Scientist: An arginine flanked by aromatic side chains marks this site on Post-GPI attachment to proteins factor 3, from a viral metagenome.

The target sequence is MLREEIYLAGWEESKWIVMSSFFFTVPSVYAFIQEKYNLSLLLLGTSLVSANYWRKATYSWRRNLDLVFAKVSFTVFVYNGVIHVRTLPLAVSGYTGLCLLCFMYYLSNVLWNLKNEHWVTFHVSFHFLMMCEQLLILYSMM

The starting 63-residue minibinder is SEARRQQLLARLANLAFFGDFDDDPEEEIAQVIDQLLADDDDEDAEEAIKEILQAARNNQFHF

Colleague: Every structure and binding outcome here comes from a prediction model, not from measurement. Each trial mutates the template, meaning the best binder so far.

Scientist: How does p.Glu26Arg/p.Phe61Leu affect the starting binder?

Colleague: It reverses a charge in helix 2 and removes a ring from the tail. The start has no reliable pose, so its contacts are unknown. The variant probably underperforms it, and also lacks a pose that could explain why.

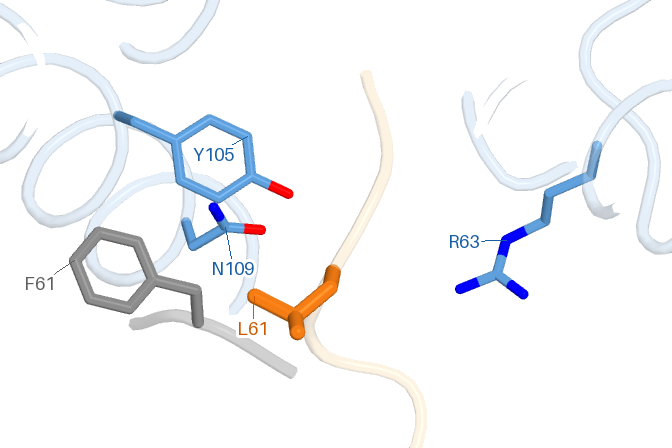
Overlay of p.Phe61Leu near target Arg63, Tyr105 and Asn109, with the old side chain gray, the new orange and target residues blue. Only one of the repeated predictions is pictured each time, with dashes for its possible hydrogen bonds; the text follows the consensus of the predictions, so the two can differ.

Scientist: Following p.Ala16Leu/p.Asp20Ile, how does binding compare?

Colleague: These add hydrophobic bulk to helix 1 and the following loop. Predicted binding is worse, and the binder's placement stays uncertain.

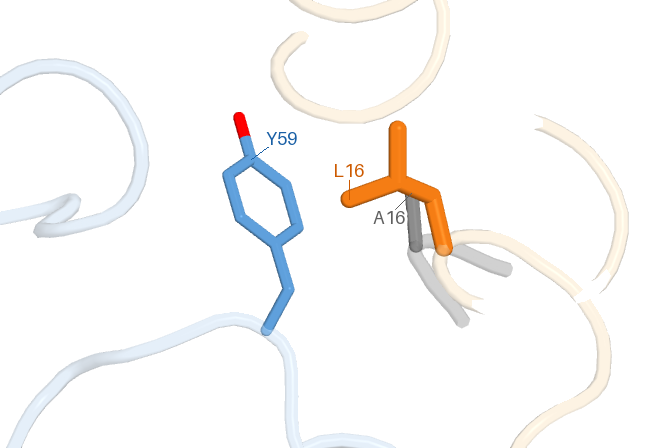
The mutation p.Ala16Leu beside target Tyr59.

Scientist: Is p.Ile33Leu/p.Phe61Gln worse at binding?

Colleague: One reshapes a helix 2 side chain, and the other makes the tail more polar. Yes, it is predicted to be worse, again without dependable contacts to interpret.

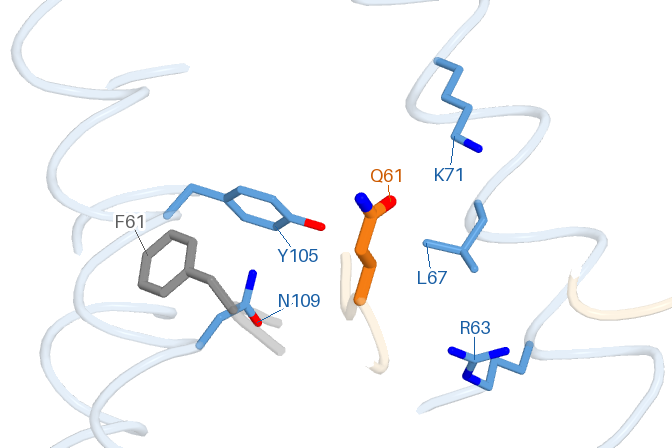
Overlay of p.Phe61Gln near target Arg63, Leu67 and Tyr105.

Scientist: Will the target be bound less tightly after p.Ala16Met/p.Glu46Tyr?

Colleague: These enlarge side chains in helices 1 and 3. No, it is expected to be bound about equally tightly. No clear pose emerges, and the start remains the template.

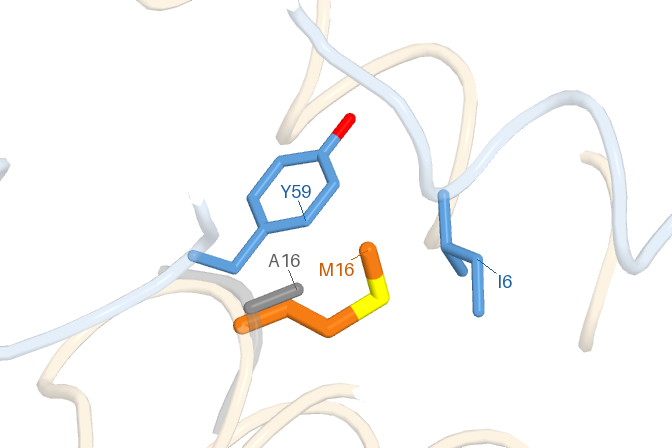
The mutation p.Ala16Met near target Ile6 and Tyr59.

Scientist: What is the net effect of p.Phe18Gln/p.Gly19Thr, in the loop after helix 1?

Colleague: A large predicted gain, making this the template. A pose now emerges, although both new residues only graze target Asn64, with Thr19 also brushing Leu67 and Lys71. Replacing a flexible glycine and a hydrophobic ring may favor a suitable loop shape, but neither mutation can take sole credit.

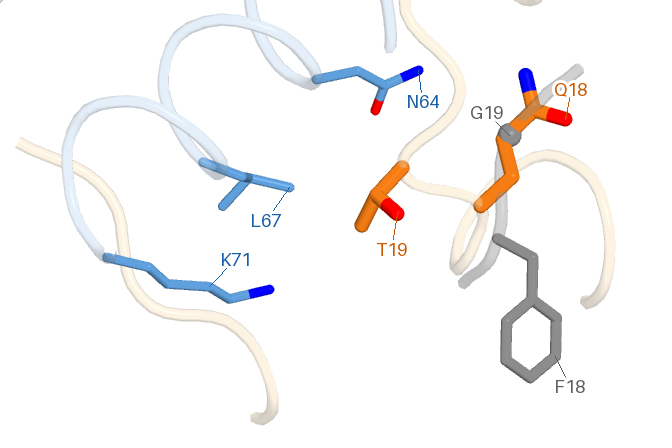
Overlay of p.Phe18Gln/p.Gly19Thr near target Asn64, Leu67 and Lys71.

Scientist: How does p.Glu26Leu/p.Arg57Met affect this template?

Colleague: Binder Glu26 forms salt bridges with target Lys56 and Arg62 and hydrogen-bonds to Thr58. Binder Arg57, in helix 3, lies against target Leu8 and Trp112 and hydrogen-bonds to Asn109. The variant probably underperforms by far, with no reliable pose. Hydrophobic replacements presumably cannot sustain those polar links.

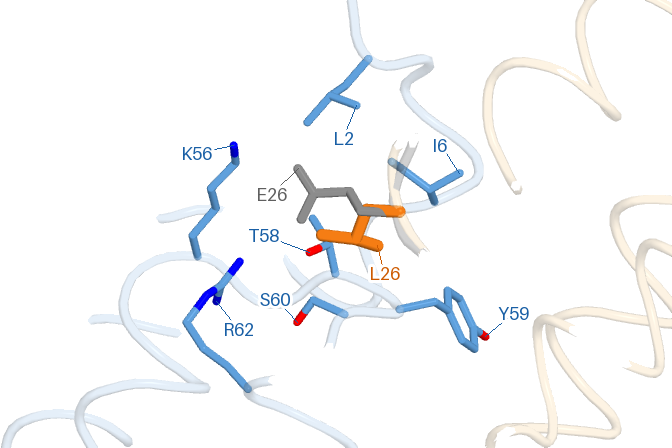
Overlay of p.Glu26Leu near target Lys56, Thr58 and Arg62.

Scientist: Following p.Gln18Leu/p.Thr19Asn, how does the binder compare?

Colleague: Both old residues only skim the target around Asn64, yet predicted binding is far worse. Leu18 rests on target Asn64 and Leu67, while Asn19 has no lasting contact. Binder His62 gains target Asp66, but binder Phe21 and Gln54 lose target Leu65 and Asn113, respectively. This loop may therefore influence how the whole binder sits.

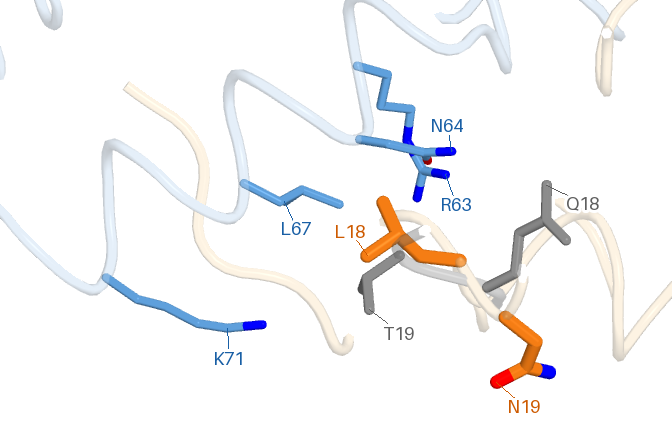
The mutations p.Gln18Leu/p.Thr19Asn near target Asn64, Leu67 and Lys71.

Scientist: Is p.Glu26Gln/p.Gln60Tyr worse than the template?

Colleague: Binder Glu26 makes those two salt bridges, while Gln60, in the tail, hydrogen-bonds to target Arg63 and touches Leu67. Yes, it is predicted to be far worse, and the pose becomes uncertain. Glutamine keeps glutamate's shape without its charge, which may matter, though tyrosine's bulk could also be responsible.

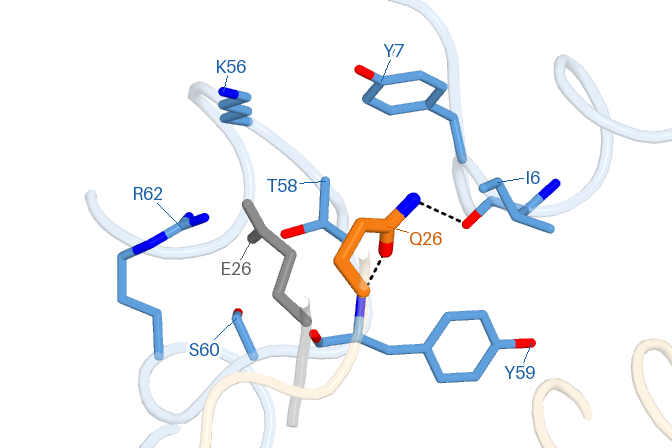
The mutation p.Glu26Gln near target Lys56, Thr58 and Arg62.

Scientist: Will binding be less tight after p.Pro25Thr/p.Ala56Met?

Colleague: Pro25, in binder helix 2, touches target Ser60, and the backbone of Ala56, in helix 3, hydrogen-bonds to target Arg63. Yes, modelled binding is much weaker, with no settled pose. Losing proline may loosen the helix's start, or methionine may crowd a close approach.

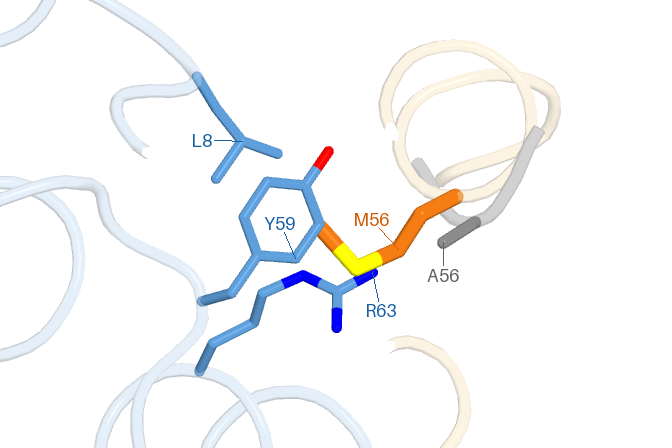
Overlay of p.Ala56Met near target Leu8, Tyr59 and Arg63.

Scientist: What is the net effect of p.Gln60Arg/p.Phe63Tyr?

Colleague: Binder Gln60 bonds to target Arg63. The binder's last residue, Phe63, nestles among target Phe24, Thr46, Ala70, Phe126 and Met130. A large loss is predicted, leaving no trustworthy pose. The new arginine may repel target Arg63, and tyrosine's hydroxyl may suit that mostly nonpolar pocket poorly.

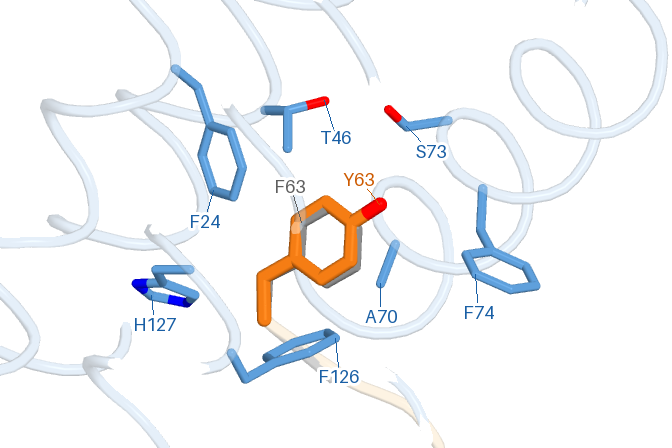
The mutation p.Phe63Tyr among target Phe24, Thr46, Ala70 and Phe126.

Scientist: How does p.Asn14Glu/p.Thr19Val affect the binder?

Colleague: Asn14, in helix 1, has no persistent partner, and Thr19 lightly touches target Asn64, Leu67 and Lys71. The variant probably underperforms the template. Glu14 remains without a partner and Val19 contacts target Asn64, but binder Phe63 loses its backbone hydrogen bond to target Ser50. The local contacts don't explain that distant loss.

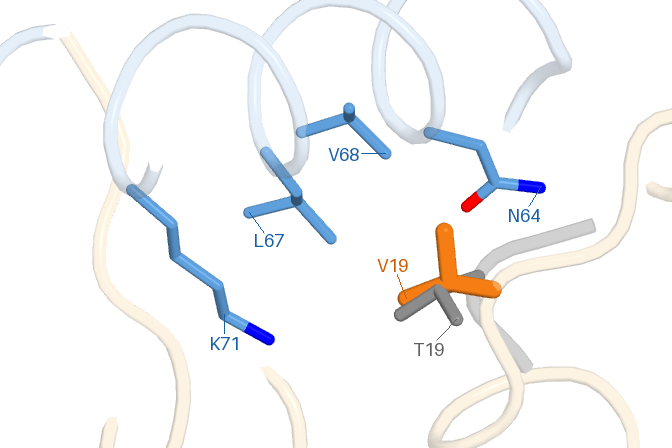
The mutation p.Thr19Val near target Asn64, Leu67 and Val68.

Scientist: Following p.Ala30Val/p.Phe63His, how does binding compare?

Colleague: Binder Ala30, in helix 2, makes no consistent contact, while Phe63 fills the pocket. Computed binding is far worse, with no dependable placement. A smaller, more polar ring plausibly fits the pocket badly, though valine may contribute.

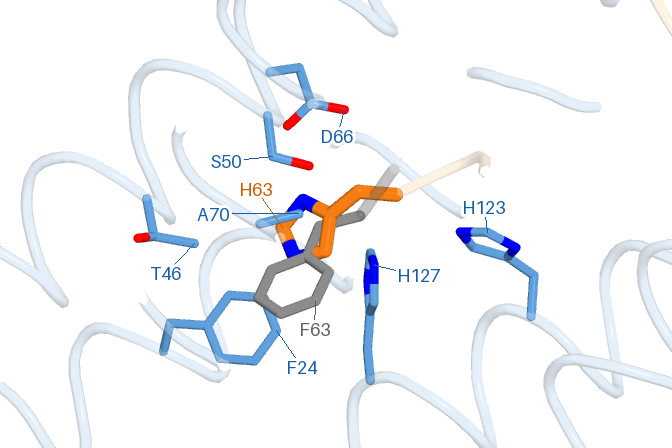
The mutation p.Phe63His among target Phe24, Thr46 and Ala70.

Scientist: Is p.Phe21Pro/p.Gln60His worse at binding?

Colleague: Binder loop residue Phe21 lies against target Asn64, Leu65 and Val68, while Gln60 engages target Arg63, Leu67 and Tyr105. No, it is predicted to be better, and becomes the template. Both replacements keep those partners. Binder Thr19, Asp23 and Pro25 gain contacts with target Leu67, Asn64 and Tyr59, respectively, although binder Ala16 loses a backbone bond to target Arg63. Proline may stiffen the loop usefully, but its effect is inseparable from histidine's.

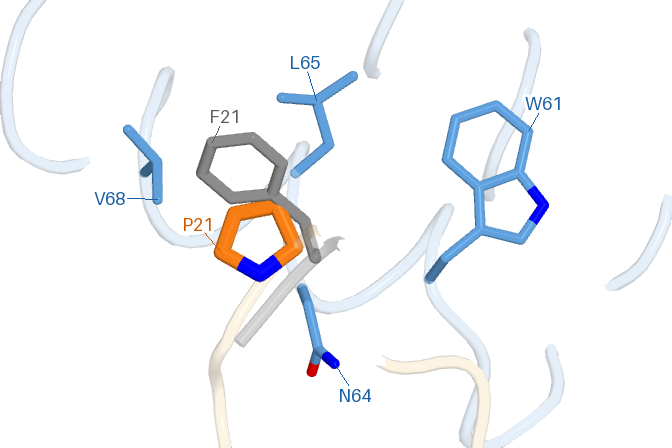
The mutation p.Phe21Pro near target Asn64, Leu65 and Val68.

Scientist: Will the target be held less tightly after p.Glu26Pro/p.Phe61Leu?

Colleague: Besides its salt bridges, binder Glu26 shares a backbone hydrogen bond with target Tyr59. Binder Phe61 contacts target Ala70, Phe74, Tyr105 and Phe126. Yes, far less tightly in the prediction, with the pose unresolved. Proline lacks both the charge and the backbone NH, a likely cost whatever leucine does.

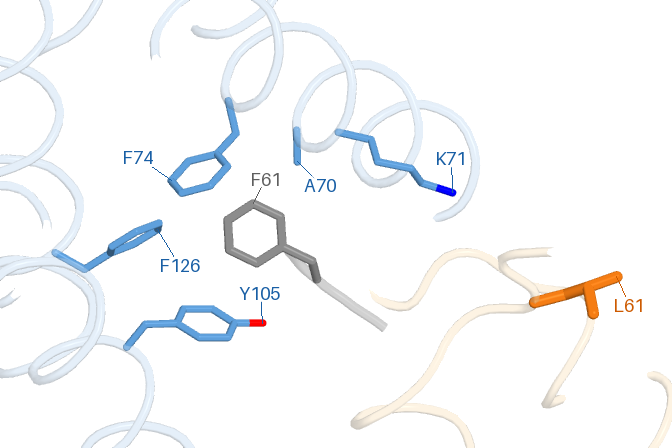
Overlay of p.Phe61Leu near target Phe74, Tyr105 and Phe126.

Scientist: What is the net effect of p.Asp34Ser/p.Leu37Ile?

Colleague: Both helix 2 residues meet target Arg3, Asp34 through a salt bridge and Leu37 through packing. The predicted loss is large, and no convincing pose remains. Removing the charge pair may be responsible, as may isoleucine's lower helix propensity.

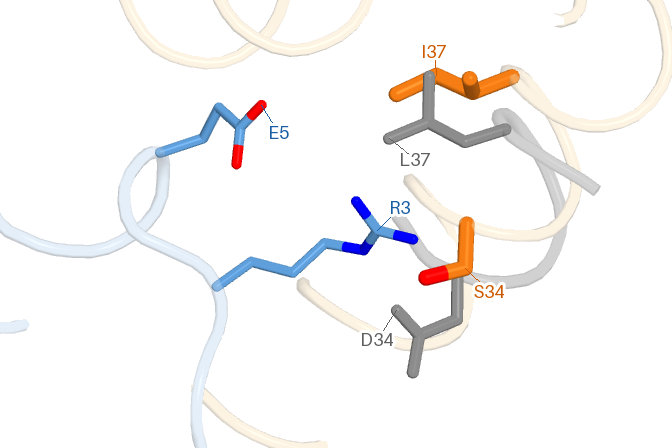
Overlay of p.Asp34Ser/p.Leu37Ile near target Arg3 and Glu5.

Scientist: How does p.Ala30Glu/p.Phe61Ile compare with the template?

Colleague: Binder Ala30 now grazes target Leu2 and Ile6, while Phe61 sits in the aromatic patch. The variant probably outperforms the template, and replaces it. Glu30 lies against target Leu2 and Arg3, hydrogen-bonding to the latter's backbone. Ile61 keeps only target Tyr105, but binder His62 gains packing with target Leu8 and Arg63, and binder Ala16 regains its backbone bond. Glutamate's reach, a resettled tail or both could explain the gain.

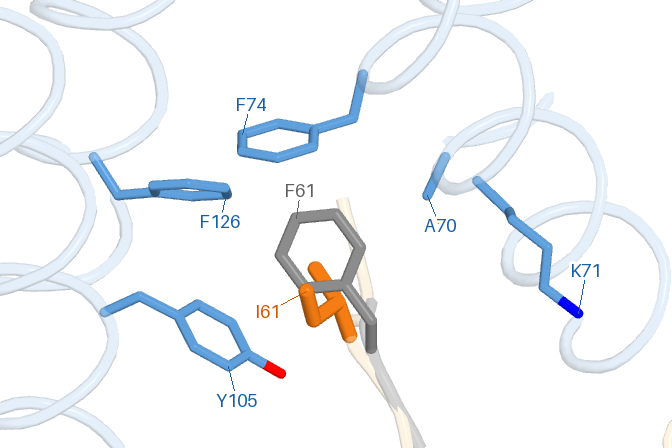
The mutation p.Phe61Ile near target Phe74, Tyr105 and Phe126.

Scientist: Following p.Ile61Phe/p.Phe63Gly, how does the binder fare?

Colleague: Binder Ile61 touches target Tyr105, and Phe63 occupies the pocket. Predicted binding is far worse, without a reliable pose. Since earlier templates dock with Phe61, emptying the pocket is the likelier cause.

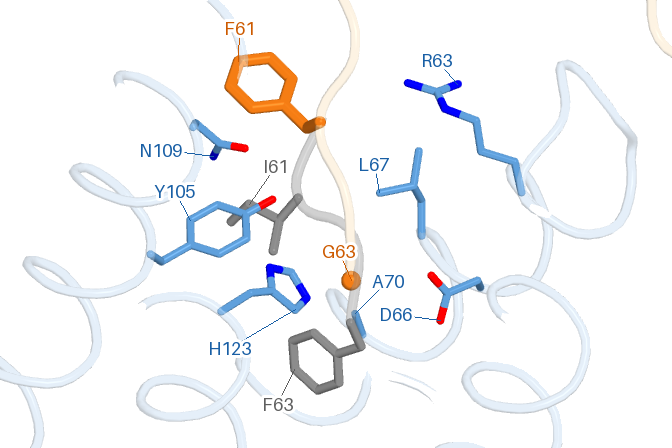
The mutations p.Ile61Phe/p.Phe63Gly near target Asp66, Ala70 and Tyr105.

Scientist: Is p.Asp23Val/p.Leu37Tyr worse at binding?

Colleague: The backbone of binder loop residue Asp23 hydrogen-bonds to target Asn64, and Leu37 now just brushes target Arg3 and Glu5. Yes, it is predicted to be far worse, with uncertain placement. Valine might distort the loop or tyrosine crowd the interface, but the contacts don't settle it.

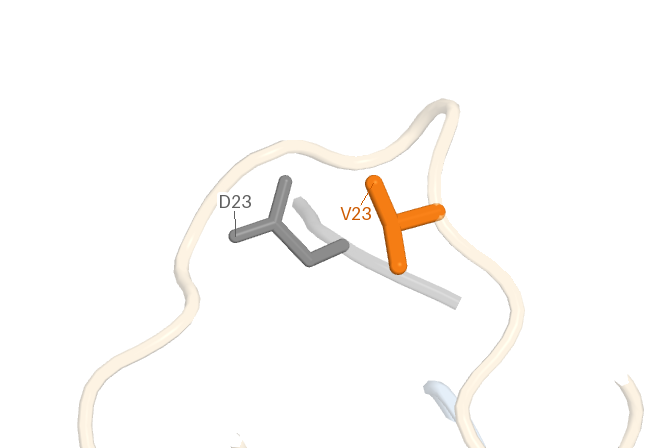
Overlay of p.Asp23Val, with no target residue close enough to draw.

Scientist: Which design is best overall?

Colleague: The one carrying p.Phe18Gln/p.Gly19Thr/p.Phe21Pro/p.Ala30Glu/p.Gln60His/p.Phe61Ile. It has a confidently modelled interface and is predicted to bind far better than the start.

Its sequence is SEARRQQLLARLANLAFQTDPDDDPEEEIEQVIDQLLADDDDEDAEEAIKEILQAARNNHIHF

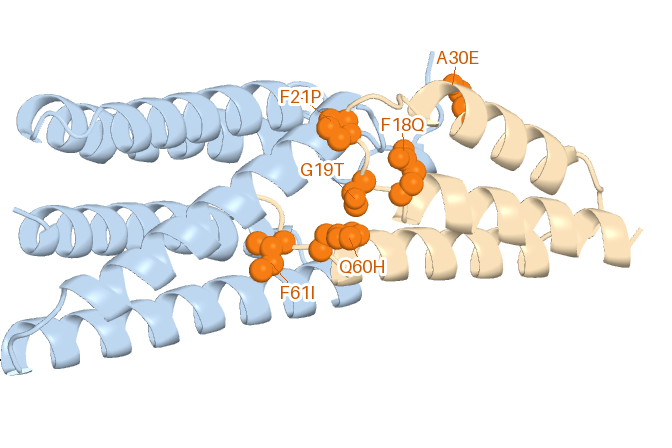
The final complex, with the target pale blue, the binder pale orange and side chains that differ from the start as orange spheres.

Scientist: So what does this target want from a binder?

Colleague: The predictions favor a terminal Phe63, with its ring in the nonpolar pocket and its backbone bonded to target Ser50, Trp54 and Asp66. They also favor an acidic helix 2, with Glu26 facing target Lys56 and Arg62, and Glu30 and Asp34 facing target Arg3.

Target Arg63 gathers hydrogen bonds from binder His62 and the backbones of binder Ala16 and Ala56, while binder Arg57 reaches target Asn109 and Trp112. The favored binder loop has Gln18, Thr19 and Pro21, perhaps for shape more than contact, and the favored tail has medium-sized His60 and hydrophobic Ile61 beside target Tyr105.

The predictions disfavor variants that remove those acids, replace Phe63, enlarge Ala56, put arginine or tyrosine at binder position 60, or swap Thr19 for asparagine or valine. Because every trial pairs two mutations, each single-residue preference remains an inference.